# A nanobody interface with ribonuclease VapC

An arginine on a loop of ribonuclease VapC from Acidobacteriota lies against a cluster of aromatic side chains in the starting binder, a 112-residue nanobody. All structures and binding outcomes here are computed predictions, and none has been measured in an experiment.

Target sequence: MILPDVNILLYAHDENSEFHAVASAWLKSVLSTEQVFFSWHTITGFLRIITNHRVSANPLTIVQAVEIVESWLEPDNSHLISLEKKNWPLFSAMLTDGQASGNLVMDAHLAAMAASSGAILASTDRDFLRFSGIKVINPIKDVN

Starting binder: EVQLVESGGGLVQAGGSLRLSCVASGITVRDNVMAWYRQPPGNERDWVATIMPGAIFYADSVKGRFTVSRDNAKNTLYLQMNSLEPEDTATYYCWDLDSEIWGQGTLVTVSS

Structure prediction before any mutation:
């Protein structure tokens, strides 16, 4: 079971990145062989960043970005998940034990999603090492 | 209040190097989506690079020559510029996605 972070998804869909080929191949493999989980925060983060004209020279249109997300959710082994009220103790523990304030709150939320679902979090962000009780992999070993 | 202060600009000969700094307050550089832009004299601002947690993206015109990095302890974003060309002459700005605040800029002049 795999929960991809936004950074690997961005690399997989930015043809100009040096990590595009590795990230794209990894995502294709995972979508065909694993149970894959997506959070609403990851999807909205992807959409916000990949369509923003101030974060790249060649942003996708919203139509193009929506088609990409649809391709992630189309396979039967793909799941869109969210936290429920009963998960508040887990999420609050991630926040406090991980010392996750400000924008790190979003990382704690994703860590809580991984812990509650039993998924391995796939991310290029080393800050996820601050959270205990989750497994983190970096599909692109030499990023960061 | 978010403030971004660029520095490190100056006059350099073609083929030279400079390192620009963007000191941030009111945000945490480690956690934010931030960008470098440049505005050539008399032209529009052009995107140079974007950094976010776990990812860095570059414009094609600067790939292999420019490197973005950060120092979390100093809350500072860097732009290392190598193999500078006259076309790199511009005022360089840092920008933060969440606040949409620009710095005041630092001028880089590359002489041939």
């Amino acid at each position: 079971m795999i929960l991809p972070d936004v950074n690997i998804l961005l690399y997989a869909h930015d043809e100009n990145s040096e990590f595009h080929a590795v990230a794209s191949a990894w995502l294709k493999s995972v979508l065909s062989t694993e149970q894959v989980f997506f959070s609403w925060h990851t999807i909205t983060g992807f959409l916000r960043i990949i369509t923003n004209h101030r974060v790249s020279a060649n942003p996708l249109t919203i139509v193009q970005a929506v088609e990409i997300v649809e391709s992630w959710l189309e396979p039967d082994n793909s799941h869109l998940i969210s936290l429920e009220k009963k998960n508040w103790p887990l999420f609050s523990a991630m926040l406090t034990d991980g010392q996750a304030s400000g924008n790190l709150v979003m990382d704690a939320h994703l860590a809580a999603m991984a812990a509650s679902s039993g998924a391995i979090l796939a991310s290029t962000d080393r800050d996820f090492l601050r959270f205990s009780g989750i497994k983190v992999i970096n599909p692109i070993k030499d990023v960061n | 209040e978010v403030q971004l202060v660029e520095s490190g600009g100056g006059l350099v000969q073609a083929g030279g190097s400079l390192r620009l700094s963007c000191v941030a307050s009111g945000i945490t550089v480690r956690d934010n989506v931030m960008a470098w832009y440049r505005q050539p004299p008399g032209n529009e601002r052009d995107w140079v690079a974007t950094i976010m947690p776990g990812a860095i993206f570059y414009a094609d015109s600067v790939k292999g020559r420019f490197t973005v990095s950060r120092d979390n302890a100093k809350n500072t974003l860097y732009l290392q510029m190598n193999s500078l060309e006259p076309e790199d002459t511009a005022t360089y700005y840092c920008w933060d996605l969440d606040s949409e605040i620009w710095g005041q800029g630092t001028l880089v002049t590359v002489s041939s």

Residues are numbered sequentially along each chain, without an antibody numbering scheme. Each mutant alters the binder and is compared with the current lead, initially the starting design.

## CDR1 and the CDR2 face

With aspartate 31 changed to tryptophan, the binder is predicted to bind the target less avidly. In CDR1, Asp31 rests against the target's Asn103 and Leu104, close to the like charge of its Asp127. Tryptophan removes that repulsion and touches all three, but the binder's Trp47 loses a hydrogen bond to the backbone of target Val55. The bulky ring may shift how the binder sits, and the change is dropped.

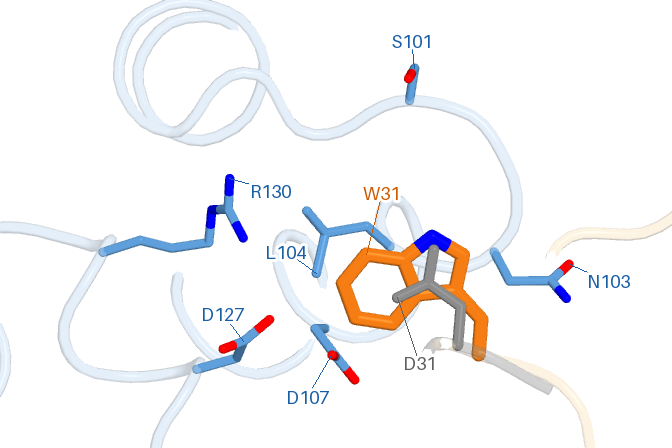
Aspartate 31 to tryptophan, with the old side chain in gray, the new one in orange, and target residues including Asn103, Leu104 and Asp127 in blue. The close-ups each come from a single predicted structure, whose polar contacts are dashed; the text follows the consensus of the predictions, so the two can differ.

If phenylalanine 57 is changed to tyrosine, the binder is expected to bind far worse. Phe57 in CDR2 lies against the target's Tyr11 and Asp14, whereas the mutant cannot be placed reliably on the target. The only addition is a hydroxyl, which may lack room or be costly to bury. Phe57 stays.

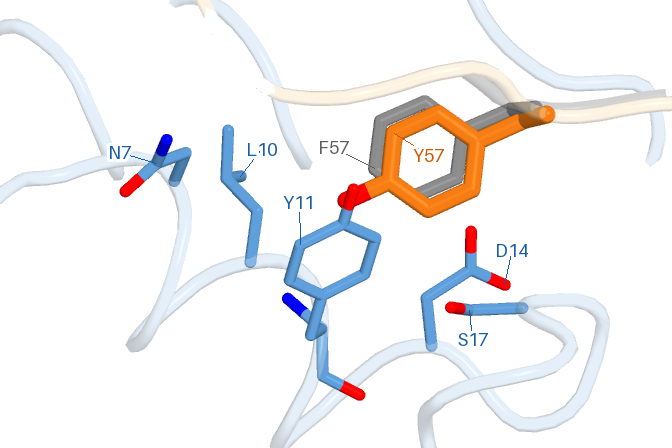
Phenylalanine 57 to tyrosine, near target Tyr11, Asp14 and Ser17.

Following the change of alanine 55 to tyrosine, predicted binding is about as strong as before. Ala55 in CDR2 touches target Tyr11, and tyrosine keeps that contact, reaches target Leu10 and forms a hydrogen bond to target Asp14. Elsewhere, the binder's Phe57 trades target Tyr11 for Ser56, its Tyr37 loses a hydrogen bond to the backbone of target His53, and its Trp102 leaves the target's loop arginine, Arg54. Gains and losses appear to cancel, and the current lead keeps alanine.

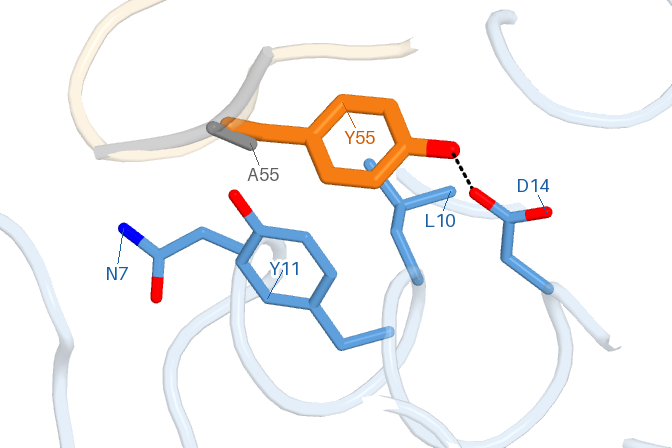
Alanine 55 to tyrosine, beside target Leu10, Tyr11 and Asp14.

The binder with threonine 50 changed to methionine falls far short of the current lead in predicted binding. Thr50 in CDR2 both rests on target Val55 and forms a hydrogen bond to its backbone. Methionine is longer and has no hydroxyl, which may explain why no dependable complex emerges. Thr50 is retained.

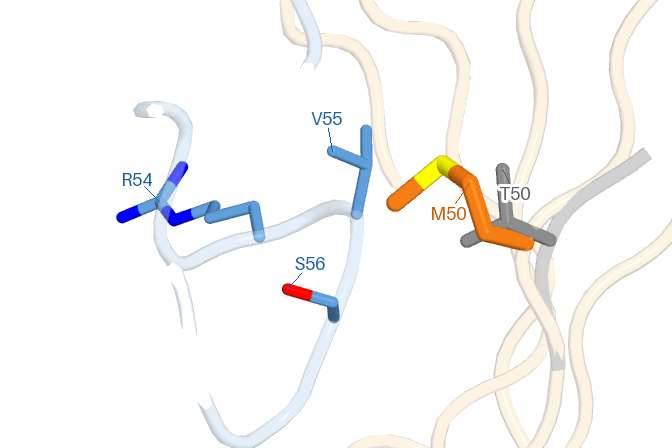
Threonine 50 to methionine, overlaid on the earlier design's pose beside target Arg54, Val55 and Ser56.

## CDR3 at the arginines, CDR1 at Asn103

Leucine 97 to threonine gives a far weaker predicted hit than the current lead. Leu97 in CDR3 lies against target Arg48, and with threonine the binder finds no convincing placement. A shorter, more polar side chain probably covers the arginine less well. Leu97 stays.

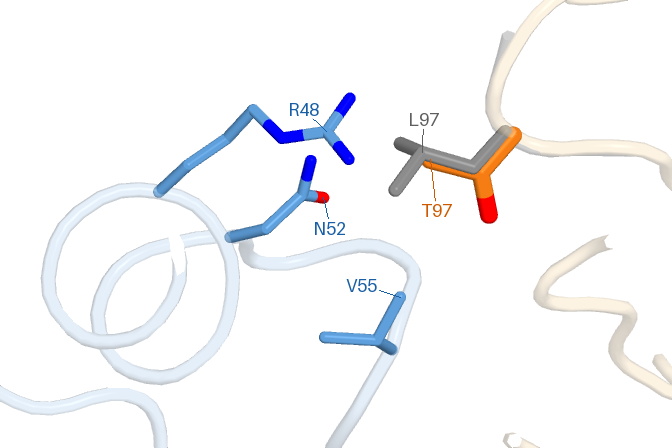
Leucine 97 to threonine, overlaid on the earlier design's pose near target Arg48, Asn52 and Val55.

Against this target, the tryptophan 95 to asparagine mutant is predicted to be a better binder than the current lead. Trp95 in CDR3 presses on target Arg54, while asparagine only grazes it. The backbones of binder Asp96 and Leu97 now form hydrogen bonds to that arginine, and Leu97 also reaches target Val55. Removing the large ring seems to let CDR3 settle closer, outweighing the hydrogen bonds that binder Tyr37 and Trp47 lose to the target backbone at His53 and Val55. Asn95 is carried forward.

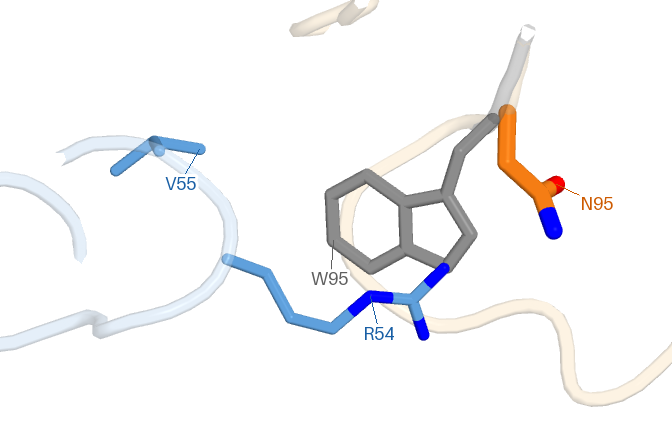
Tryptophan 95 to asparagine, beside target Arg54 and Val55.

With aspartate 31 changed to glycine, the binder is expected to bind more avidly. Glycine gives up the packing against target Asn103 and Leu104, merely brushing the former, but it also removes the negative charge near target Asp127. The backbone of binder Arg30 gains a hydrogen bond to Asn103, and binder Trp47 regains its bond to the backbone of target Val55. Tryptophan also removes the charge yet fares worse, so small size or backbone freedom probably matters here. Gly31 joins the current lead.

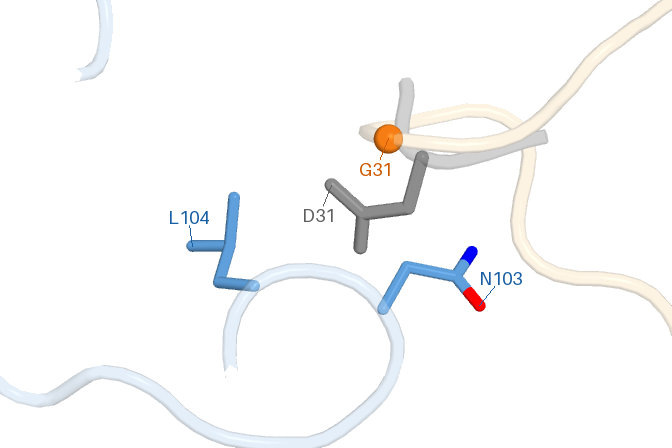
Aspartate 31 to glycine, next to target Asn103 and Leu104.

If aspartate 96 is changed to serine and leucine 97 to tyrosine, the binder is predicted to bind far worse. Both CDR3 positions keep their backbone hydrogen bonds to target Arg54. Tyrosine still covers target Arg48 and Val55, and even adds a hydrogen bond to Arg48, while binder Trp47 loses its bond to the Val55 backbone. These contacts do not explain so large a drop, and neither change can be blamed alone. Both are discarded.

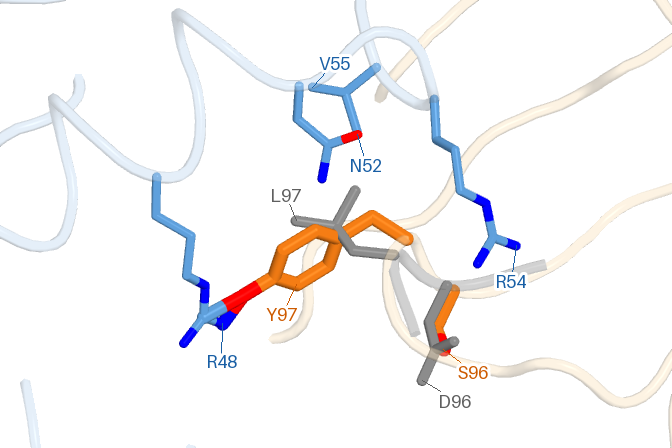
Aspartate 96 to serine and leucine 97 to tyrosine, with target Arg48, Arg54 and Val55.

## The CDR2 turn, its flanks and CDR1

Following the changes of proline 53 to lysine and glycine 54 to serine, modelled binding is far weaker. In the current lead, the backbones of these residues form hydrogen bonds to target Asn7 and Thr124 respectively, and the proline ring meets target Asp125. The mutant has no reliable bound arrangement. Proline restricts a backbone and glycine permits unusual angles, so replacing the pair may distort the turn. Neither change is kept.

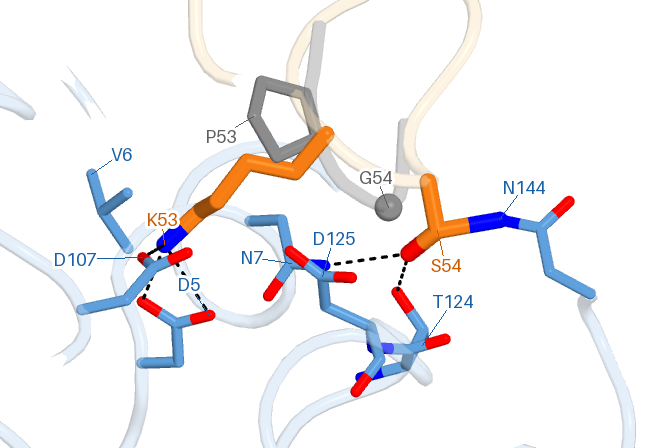
Proline 53 to lysine and glycine 54 to serine, near target Asn7, Thr124 and Asp125.

The binder with arginine 30 changed to leucine and isoleucine 56 to tyrosine is predicted to outbind the current lead. In CDR1, Arg30 forms a salt bridge with target Asp127 but also sits near the positive charge of target Arg130. Leucine sheds both interactions, keeping the backbone hydrogen bond to target Asn103 and offering a nonpolar partner to target Leu104. In CDR2, Tyr56 preserves the backbone hydrogen bond to target Tyr11 and adds an aromatic contact with target Phe19. Either change could supply the gain, and both are carried forward.

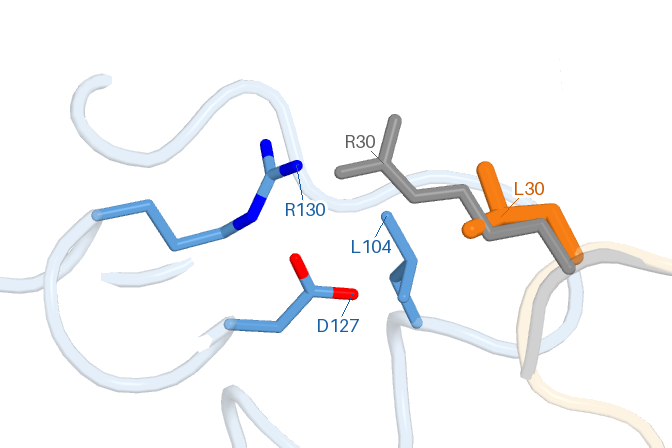
Arginine 30 to leucine, with target Leu104, Asp127 and Arg130.

Proline 53 to alanine, together with aspartate 96 to tyrosine, gives a far weaker predicted hit than the current lead. Binder Pro53 normally engages target Asn7 and Asp125, and the backbone of binder Asp96 holds target Arg54, but this mutant cannot be positioned with confidence. A looser CDR2 turn, a crowded CDR3 or both may be responsible. The current lead stands.

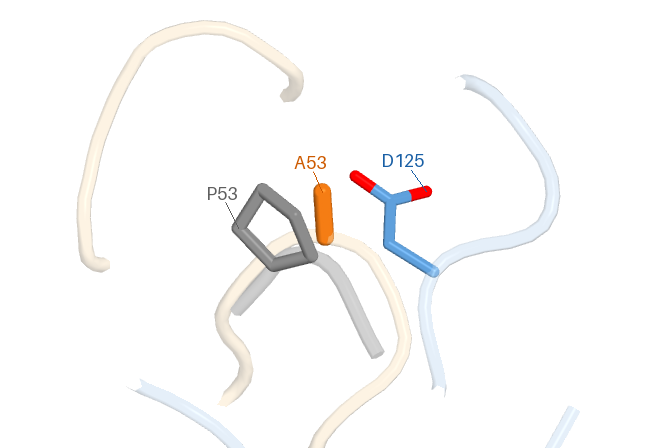
Proline 53 to alanine, overlaid on the earlier design's pose beside target Asp125.

Against this target, the tyrosine 56 to phenylalanine mutant is computed to be about as good a binder as the current lead. Phenylalanine keeps the backbone hydrogen bond to target Tyr11 and the contact with target Phe19, and also touches target Val143. Binder Leu97 gains packing against target Arg54, while binder Lys63 loses its packing against target Asn16. The hydroxyl thus seems dispensable, but with no clear gain, Tyr56 stays.

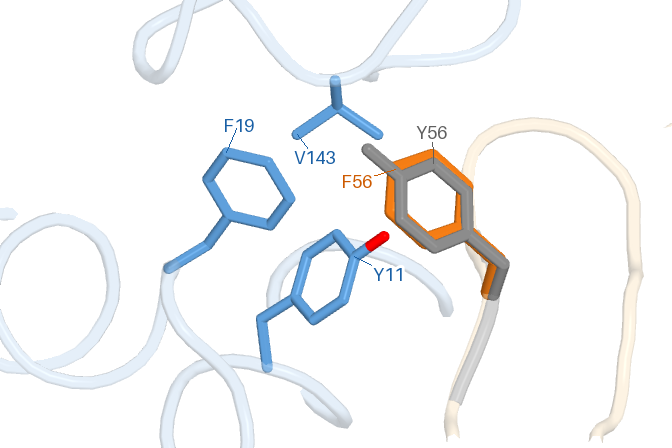
Tyrosine 56 to phenylalanine, among target Tyr11, Phe19 and Val143.

With leucine 30 changed to phenylalanine and proline 53 to alanine, the binder is expected to bind far less avidly. Phe30 retains leucine's contacts and reaches target Asp127, but nearby binder Thr28 loses its backbone hydrogen bond to target Asn103. Ala53 still bonds to target Asn7 through its backbone, yet no longer rests on target Asp125. Every mutant lacking Pro53 fares badly, which suggests that the ring matters, although each also carries another change. Both changes are dropped.

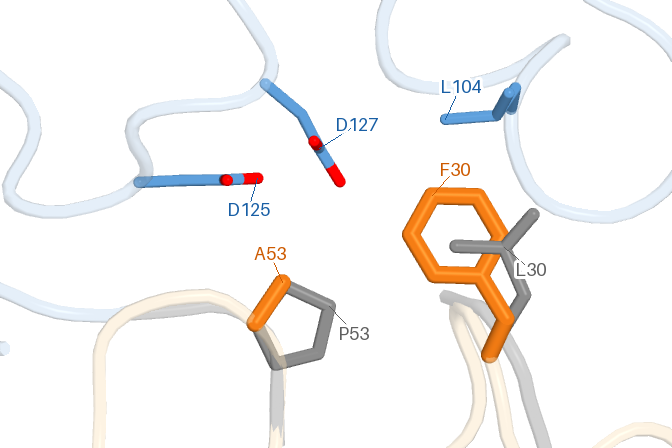
Leucine 30 to phenylalanine and proline 53 to alanine, with target Leu104, Asp125 and Asp127.

If alanine 55 is changed to threonine, the binder is predicted to bind far worse. Threonine touches target Tyr11 as alanine does, and binder Leu97 gains packing against target Arg54, so the contacts offer no explanation. Size alone is an unlikely cause, because tyrosine is tolerated here. Branching close to the backbone may instead suit the turn poorly. Ala55 remains.

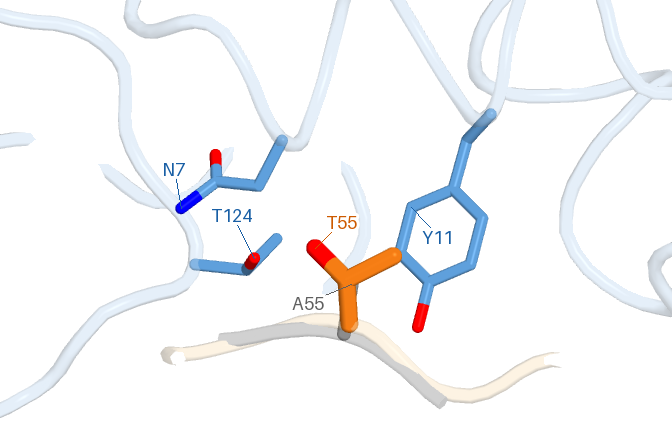
Alanine 55 to threonine, near target Asn7, Tyr11 and Thr124.

Following the changes of methionine 52 to tyrosine and tyrosine 56 to leucine, modelled binding is far weaker. Met52 in CDR2 sits on the target's nonpolar Leu10 and Ile49, and tyrosine extends this contact to its Val6 and Asn7. Leu56 keeps the backbone hydrogen bond to target Tyr11 but misses target Phe19. Although binder Tyr37 gains a hydrogen bond to target Arg54, binder Trp47 leaves target Ala57 and binder Thr50 loses its bond to the backbone of target Val55. A rigid ring at 52 may displace neighbouring contacts, but its effect cannot be separated from the change at 56. Neither is kept.

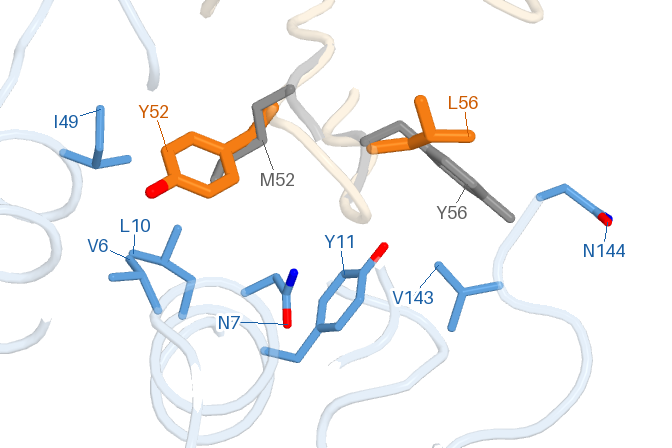
Methionine 52 to tyrosine and tyrosine 56 to leucine, with target Val6, Asn7, Leu10, Tyr11 and Ile49.

## The whole interface

The best design combines arginine 30 to leucine, aspartate 31 to glycine, isoleucine 56 to tyrosine and tryptophan 95 to asparagine. It is predicted to bind far better than the starting binder, and its interface is modelled with confidence.

Final binder: EVQLVESGGGLVQAGGSLRLSCVASGITVLGNVMAWYRQPPGNERDWVATIMPGAYFYADSVKGRFTVSRDNAKNTLYLQMNSLEPEDTATYYCNDLDSEIWGQGTLVTVSS

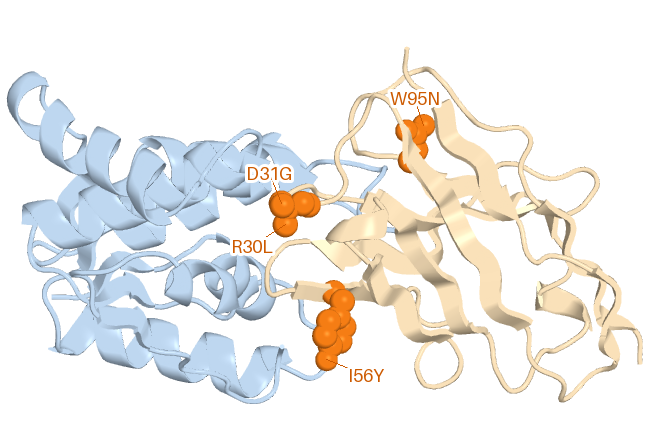
The final complex, with the target in pale blue, the binder in pale orange and the side chains that differ from the start as orange spheres.

Around the target's Arg54 and Val55, the predictions favor a modest side chain at binder position 95, apparently so that the CDR3 backbone can bond to the arginine. The binder's Tyr37, Trp47, Thr50 and Leu97 line this loop, and its Asp98 pairs with target Arg48. Along the target's Leu10, Tyr11 and Phe19, they favor keeping the binder's flexible Met52, its Pro53 and Gly54 turn, alanine or tyrosine at 55, an aromatic ring at 56 and phenylalanine at 57. Near target Asn103 and Leu104, they favor glycine at binder position 31 and accommodate leucine at 30.

The predictions argue against tryptophan at 31, methionine at 50, threonine at 55 or 97, and tyrosine at 57. Paired changes also counsel caution about replacing Pro53 or putting tyrosine at 52, 96 or 97. Extra side-chain contact is a poor guide on this surface, where the gains traceable to a single change come with smaller residues and new backbone hydrogen bonds.